# Reading the interface between a minibinder and MobB

The target is a molybdopterin-guanine dinucleotide biosynthesis protein B (MobB) domain-containing protein from unclassified Theionarchaea: MTRIFSVVGKSKRGKTTLLTQLIRLLKQKGYTVCVIKHSDQLLTFRDFDHKGKDTFTFSEAGADEVWLTAPSVTYHLHSEETALHKILETLKTDFIFTEGFKQADTQKIVLRKPGEDITVKGDVLVTIEGEYDPEEILELLIHS

The starting design is an 89-residue minibinder: SNNDRIELYLDFDEKRKILYVYLEVNGVRGLVMIVDMTPGRGEQSRLVLLESGQVVYLKVEFDYDPRARHWTISVTMLVAKVTLEEYLQ

Computed backbone of the complex, before any changes:
Amino acid sequence: MTRIFSVVGKSKRGKTTLLTQLIRLLKQKGYTVCVIKHSDQLLTFRDFDHKGKDTFTFSEAGADEVWLTAPSVTYHLHSEETALHKILETLKTDFIFTEGFKQADTQKIVLRKPGEDITVKGDVLVTIEGEYDPEEILELLIHS
Amino acid sequence: SNNDRIELYLDFDEKRKILYVYLEVNGVRGLVMIVDMTPGRGEQSRLVLLESGQVVYLKVEFDYDPRARHWTISVTMLVAKVTLEEYLQ
Repeated sequence: MTRIFSVVGKSKRGKTTLLTQLIRLLKQKGYTVCVIKHSDQLLTFRDFDHKGKDTFTFSEAGADEVWLTAPSVTYHLHSEETALHKILETLKTDFIFTEGFKQADTQKIVLRKPGEDITVKGDVLVTIEGEYDPEEILELLIHS
Repeated sequence: SNNDRIELYLDFDEKRKILYVYLEVNGVRGLVMIVDMTPGRGEQSRLVLLESGQVVYLKVEFDYDPRARHWTISVTMLVAKVTLEEYLQ
């Protein structure tokens, strides 16, 4: 069964560092890991620097299947709305981490400074307020 | 569904063998995958969380036929019916 944890904390509390450490350790033990965070879309055209004349652009406008053929390339697009659990099953992921989502009903890994108040929903697996051993956190995740 | 404000755009740089994959949401286009197609055959997938909270799974499969000098690029886009936050409730 896929295990889902939300890693929460204010900016610069070490969420990315912890996630990177946990991913490495879990993959070393043979687990598959997925990280879900808020969109990392490049939302400005200044970040799109490609100006090739050979570009092909199309948008899906309600079609489930699109076949487009050009002299050197054929595109096949399949688009479908589906239940989220089916998407997650397609990933066949042992562990899912969300960055943020403190109000989701998920087990939480909380990173905070001493004295900070952070309100979360769901059970808190561990609160980290300073130095930590990633191997100890890993053991909590595996035995959860 | 009335929440299909998600549009897919593909920009294939055939000379460099790079596919740029964009999603456009509410008129704002963002780059979500860069696919290195130099191996001539392969696949790459990604889970994208939109600002709306919708989850999108993208899978790109590609294959070059050197006899025909022709690429086939297949893109699968799965859009979750509910937001991640709704699902996790």

The site is built largely from target strands. The binder's strand 6 runs alongside target residues S72 to T82, joined to them by backbone hydrogen bonds. Binder strand 1 meets target F58, V73 and Y75, strand 4 lies over target I36, and strand 5 rests against the target helix bearing L84 and I87.

All structures and effects described here come from a structural model, so they are plausible predictions that no measurement has verified. Each variant is made from the running best and compared with it, beginning with the starting design.

## 1. E7K + A80S

E7K + A80S leaves computed binding about where it was. On strand 1, the glutamate only grazes target S59 and E60, whereas the lysine lies against target T57. On strand 6, serine keeps alanine's contact with target L84, as a similarly small residue might. Neither swap is kept.

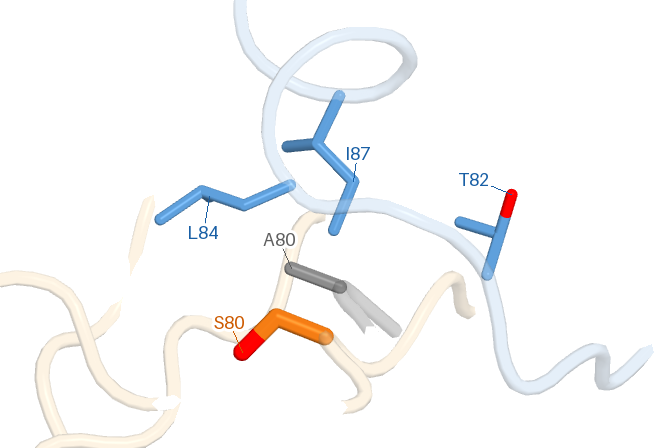
A80S is shown with target T82, L84 and I87, with the old side chain in gray, the new one in orange and target residues in blue. Here and below, any dashes link polar atoms that lie close in one sampled model; the text counts only contacts that most of the models share.

## 2. E7K

On its own, E7K is predicted to be tolerated, with no real benefit. The lysine again reaches target T57, and binder L8 gains a backbone hydrogen bond to target F58. Reversing a charge near target E60 might look attractive, but no salt bridge appears. The starting design remains the running best.

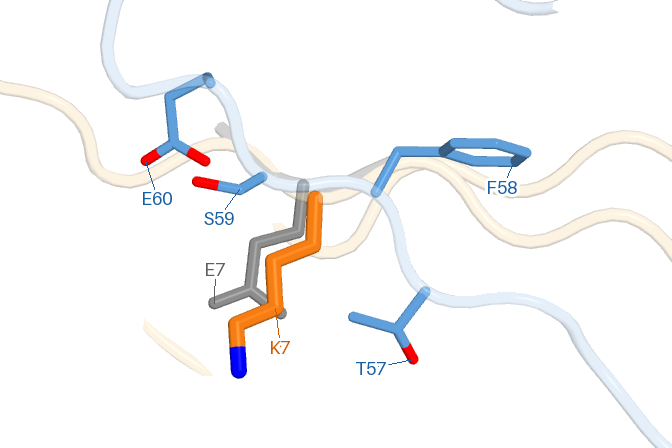
E7K is shown beside target T57, F58, S59 and E60.

## 3. E7Q + Y20Q + R46E

The predicted effect of E7Q + Y20Q + R46E is neutral. Binder Q7 stays at the fringe of target S59 and E60, and binder position 46 has no lasting partner with either charge. On strand 2, Y20Q gives up a contact with target H50, which suggests that this ring contributes little. The swaps are dropped.

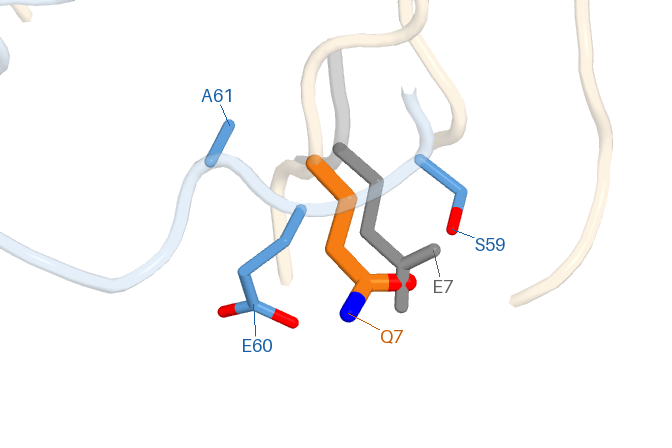
E7Q appears with target S59, E60 and A61.

## 4. L10P + L88A

L10P + L88A brings a predicted loss and is discarded. Binder L10 normally sits against target F58 and Y75, while L88, in the binder's helix, touches target I4, A104 and T106. The variant cannot be placed reliably on the target, so its contacts are unknown. Proline lacks the amide hydrogen used in strand pairing, and alanine removes most of a leucine's nonpolar surface. Either could be responsible.

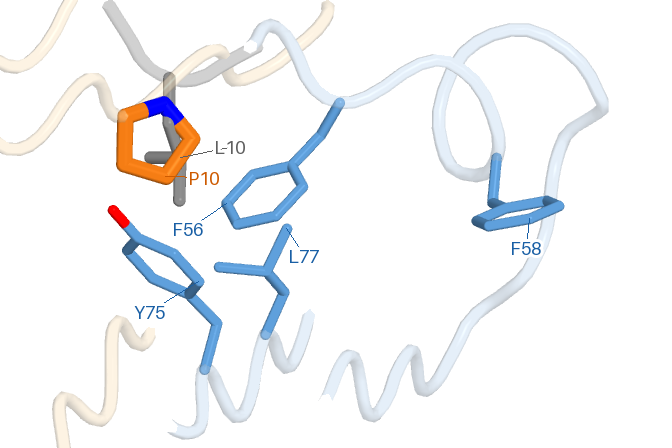
L10P is drawn with target F56, F58, Y75 and L77.

## 5. V79I

Computed binding holds steady with V79I, which is not kept. Both residues link strand 6 to target E80 and T82 through the backbone. Those bonds do not involve the side chain, and the extra carbon finds no new partner.

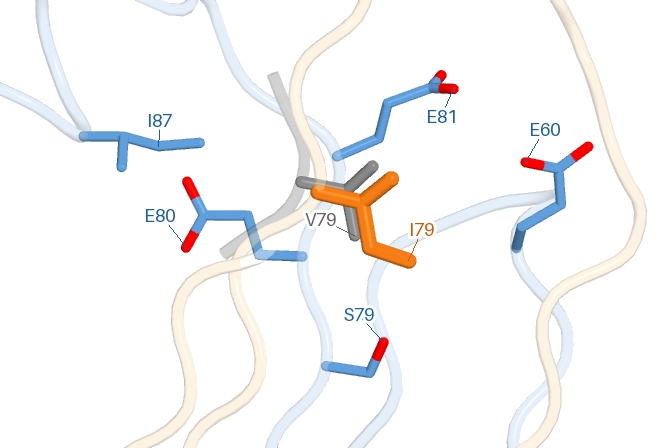
V79I is shown among target E60, S79, E80, E81 and I87.

## 6. R29I + S74Y + V79R

R29I + S74Y + V79R gives a predicted gain and becomes the running best. On strand 3, position 29 trades a contact with target F45 for one with target F48, a suitable nonpolar partner for isoleucine. On strand 6, the new tyrosine lies against target H76, which serine scarcely reached.

Binder R79 retains the backbone bonds and adds a salt bridge to target E60, something isoleucine could not offer. All three swaps make chemical sense, but because they arrive together, none can claim the gain alone.

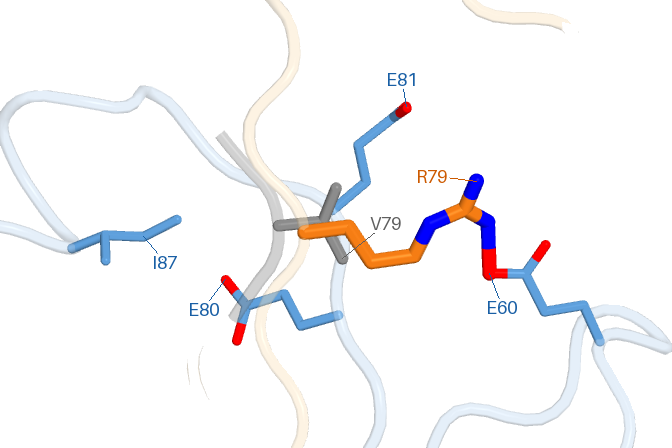
V79R appears beside target E60, E80, E81 and I87.

## 7. L50F

With L50F, computed binding goes up, and the swap is carried forward. The leucine on strand 4 only brushes target H38, but phenylalanine settles against target S39 and L42. The larger, flat side chain probably covers surface that leucine leaves open. Other contacts shift too: binder V48 now meets target S39, while binder L49 loses its packing against target K37. The gain belongs to this one swap, although part of it may be indirect.

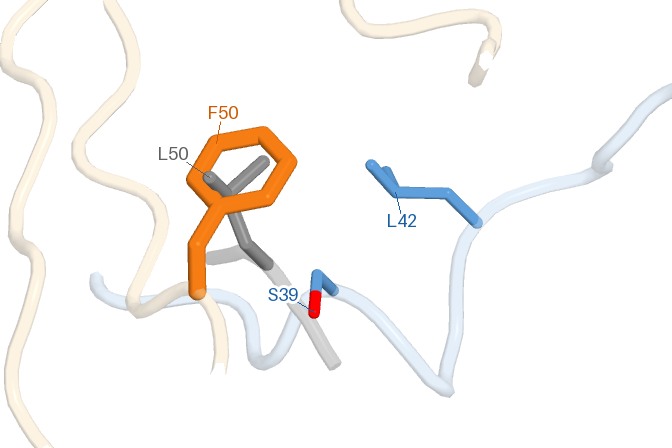
L50F is shown with target S39 and L42.

## 8. R46V + L47I + Y57F

R46V + L47I + Y57F makes little predicted difference. Valine removes a positive charge from beside target K37 and touches target V35 and K37. Next along strand 4, isoleucine keeps leucine's contact with target I36 and also reaches target C34, I87 and L91. On strand 5, phenylalanine stays on target I87 but exchanges target L91 for T90.

These contacts look helpful and do not explain the flat result. The swaps may offset one another, and the running best is unchanged.

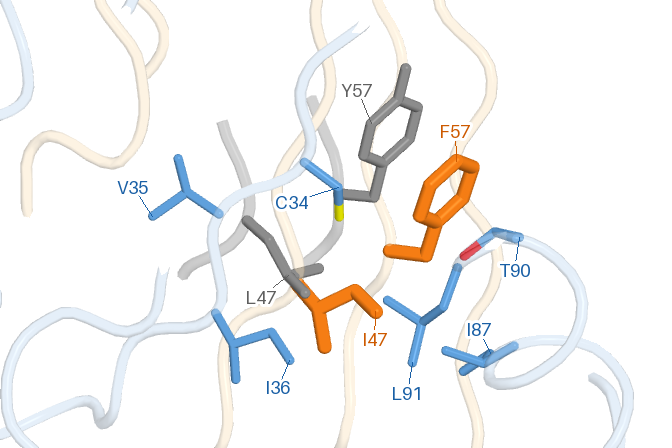
L47I and Y57F are drawn with target C34, V35, I36, I87, T90 and L91.

## 9. R46V + L78F

R46V + L78F is computed to be favorable, and both swaps join the running best. Valine again replaces a likely repulsion from target K37 with close contact to target V35 and K37. Its branched shape also suits a strand. On strand 6, phenylalanine keeps leucine's contacts with target E80 and I87 and extends to target T82.

It is tempting to credit L78F, since the previous variant also contained R46V. That variant carried other swaps, however, so neither effect is isolated.

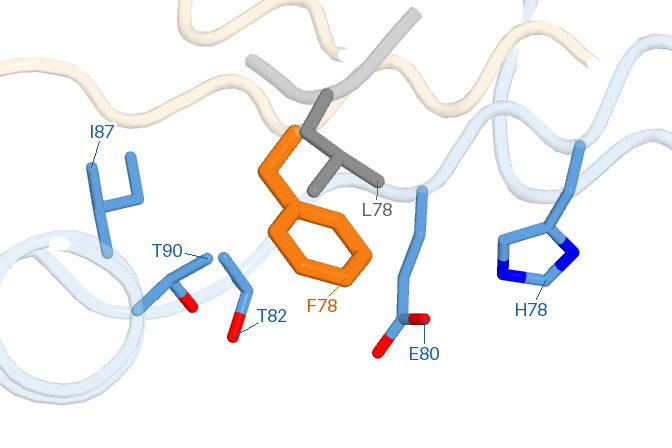
L78F is shown among target H78, E80, T82, I87 and T90.

## 10. F62W

F62W is predicted to be tolerated but brings no advantage, so it is not adopted here. The phenylalanine on strand 5 leans on target K27, while the tryptophan makes no persistent target contact. That contact seems to matter little in this setting.

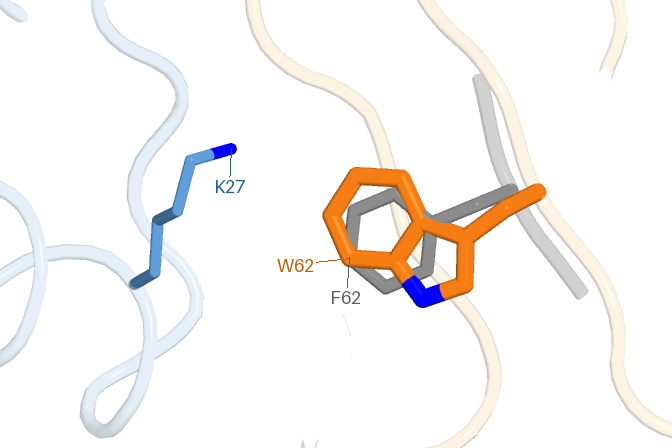
F62W appears with target K27.

## 11. V32D + W71H

For V32D + W71H, the predicted effect is strongly negative, and the pair is rejected. On strand 3, valine touches target L42 and makes a backbone hydrogen bond to target K37. Aspartate loses both and forms a salt bridge with target R46 instead. On strand 6, histidine preserves tryptophan's backbone bonds to target S72 and T74 and its contact with target V73.

The visible changes point toward V32D, though the smaller ring at position 71 could also weaken the binder's own packing. A new salt bridge evidently does not guarantee a gain.

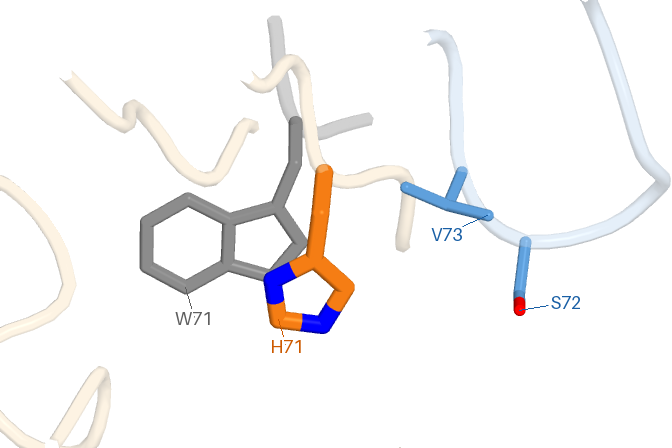
W71H is shown beside target S72 and V73.

## 12. H70V + V75N

Computed binding goes down sharply with H70V + V75N, so neither swap is kept. In the running best, binder H70 hydrogen bonds to target P71 and T74. Binder V75 pairs with the backbone of target H76 and H78 and rests against target L77.

No dependable bound arrangement emerges for the variant. Valine cannot make histidine's side-chain hydrogen bonds, and asparagine is both polar and a poor strand former, so either swap might loosen strand 6.

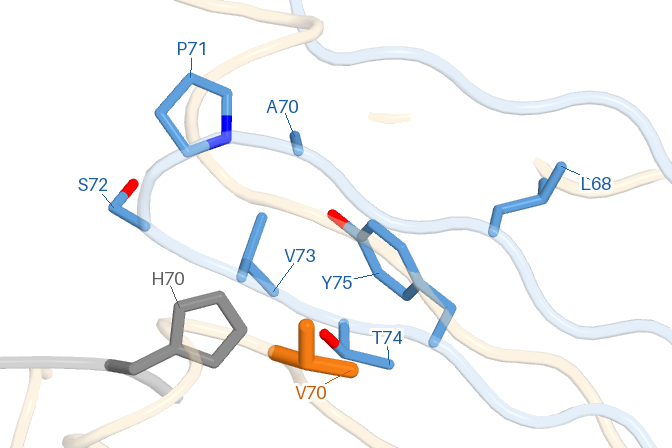
H70V, with the variant overlaid on the earlier design's pose, is shown with target L68, A70, P71, S72, V73, T74 and Y75.

## 13. S45N + F62W

S45N + F62W is predicted to be advantageous and becomes the running best. On strand 4, asparagine does what serine did, hydrogen bonding to the backbone of target V33 and V35 and touching target C34. This time the tryptophan retains the contact with target K27.

Because F62W alone was neutral on the same design, the gain appears to need S45N, by itself or together with the tryptophan. The nearly unchanged contacts do not reveal why.

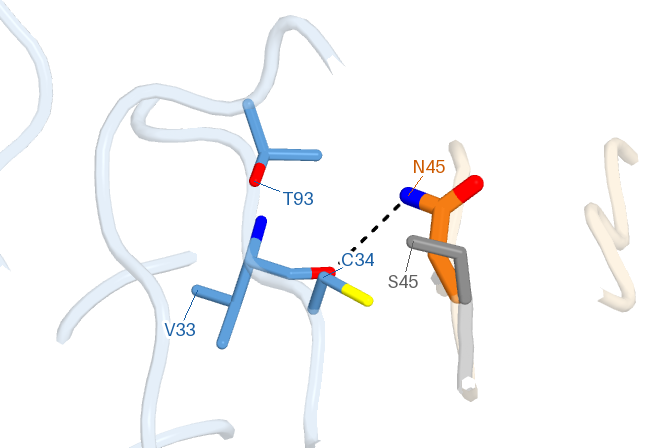
S45N is drawn with target V33, C34 and T93.

## 14. Q44M + V46P + L49P

A large predicted loss follows Q44M + V46P + L49P, and all three strand 4 swaps are discarded. Methionine loses glutamine's hydrogen bond to target K27, and binder P46 loses valine's contacts with target V35 and K37. Binder P49 touches target I36 and F101 but lacks leucine's backbone bonds to target K37 and S39.

Two prolines probably distort the strand, although their effect cannot be separated from that of Q44M. Binder strand 3 also loses its pairing with target L43 and F45.

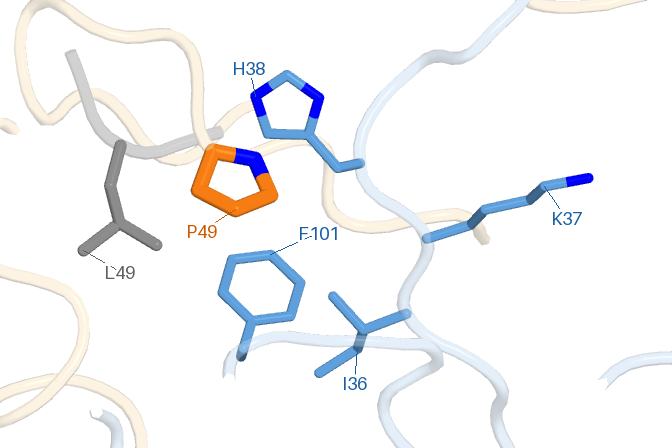
L49P appears among target I36, K37, H38 and F101.

## 15. V32E + M77D

V32E + M77D is computed to be highly unfavorable and is set aside. Binder V32 ordinarily touches target L42, and M77 on strand 6 lies against target F58 and S79. The variant's placement is too uncertain for new contacts to be read. Both swaps put a carboxylate where a nonpolar side chain met a nonpolar partner, and drawing such a charge out of water is costly. That is a plausible cause at either position.

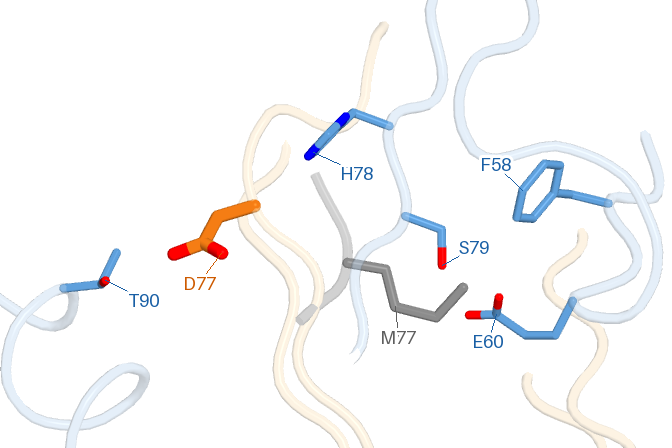
M77D, with the variant overlaid on the earlier design's pose, is shown with target F58, E60, H78, S79 and T90.

## 16. G30L + R79G

G30L + R79G is predicted to be severely damaging, and the running best stands. Leucine on strand 3 contacts target L42 and T44, which glycine hardly reached, but nearby binder V32 loses its hold on target K37 and L42. Binder G79 keeps the backbone bonds while giving up arginine's hydrogen bond to target S79 and its contact with target E81. Added bulk may displace the target loop, glycine may make strand 6 too flexible, or both may happen.

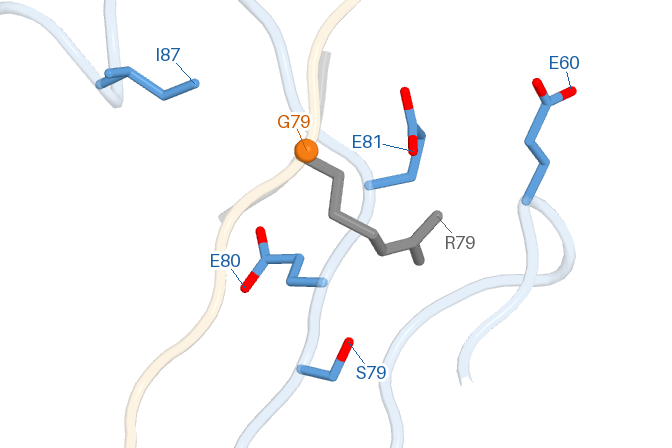
R79G is shown with target E60, S79, E80, E81 and I87.

## 17. F12L

The predicted effect of F12L is negative, so phenylalanine stays on strand 1. Both residues touch target V73, but leucine may fill the space less completely. Elsewhere, binder D36 and Q44 lose hydrogen bonds to target K27 as some nonpolar contacts appear. This hints that the ring helps set how the whole binder sits.

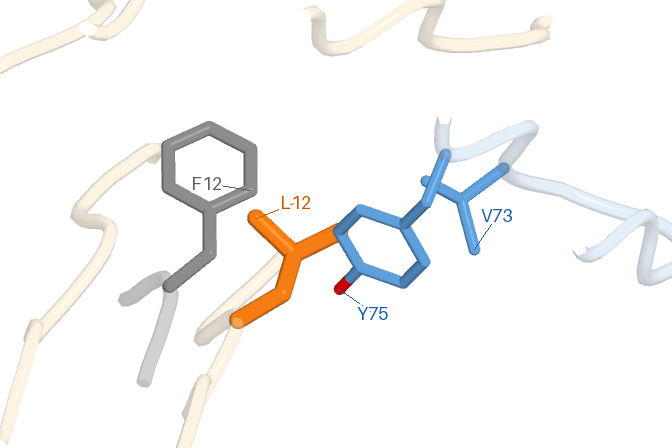
F12L is drawn beside target V73 and Y75.

## 18. Y57V

Computed binding goes down with Y57V, which is not kept. Valine still meets target I87 and L91, although binder V55, also on strand 5, loses target L84. Phenylalanine was tolerated here alongside other swaps in variant 8, so the ring's bulk may matter more than the hydroxyl.

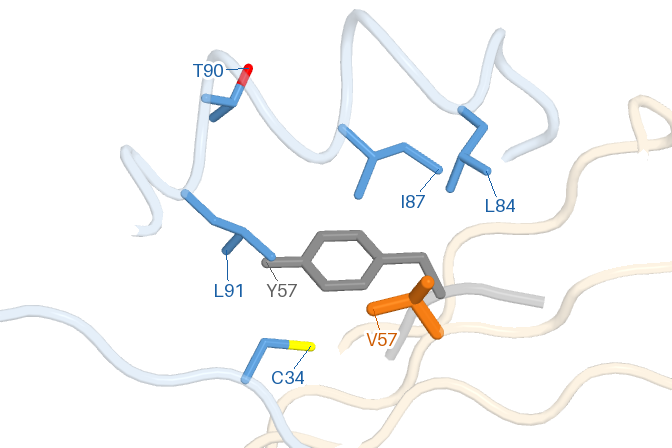
Y57V appears with target C34, L84, I87, T90 and L91.

## The final design and what the target wants

The overall best is variant 13, which carries R29I + S45N + R46V + L50F + F62W + S74Y + L78F + V79R. It shows a large predicted gain over the start, and its interface is modelled with confidence.

Final sequence: SNNDRIELYLDFDEKRKILYVYLEVNGVIGLVMIVDMTPGRGEQNVLVLFESGQVVYLKVEWDYDPRARHWTIYVTMFRAKVTLEEYLQ

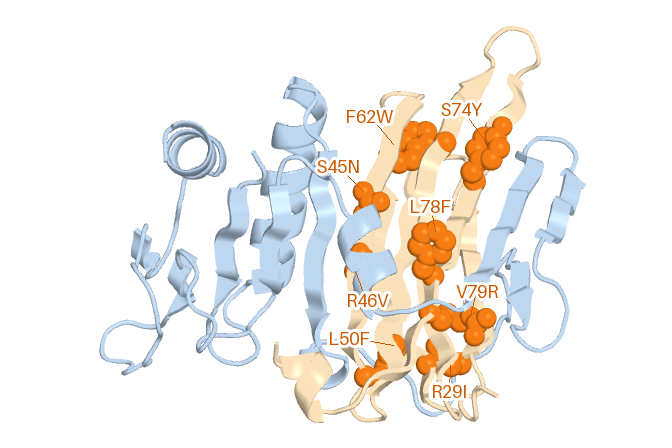
The whole final complex is shown with the target in pale blue, the binder in pale orange and the side chains that differ from the start as orange spheres.

The predictions favor a binder that pairs backbone to backbone with the target: strand 6 along target S72 to T82, strand 4 along target V33 to S39, and strand 3 with target L43 and F45.

On that framework, they favor aromatic side chains at binder positions 12, 50 and 57, facing target V73, S39 and the I87/L91 patch respectively. Each preference is supported by a single swap. Combined swaps give weaker support for rings at binder positions 74 and 78, nonpolar residues at 29, 32, 46, 75 and 77, histidine at 70, and asparagine at 45 alongside tryptophan at 62. Arginine also appears to suit binder position 79, although in the final model it meets target S79 and E81 and no longer bridges to E60. The swaps tried at binder position 7 make little difference.

The predictions argue against proline or a new glycine in the interface strands, acidic or polar replacements for the nonpolar residues facing target L42, F58 and L77, and possibly added bulk at binder position 30. These warnings all come from combined swaps. The most direct one is to avoid replacing the rings at binder positions 12 and 57 with smaller aliphatic side chains.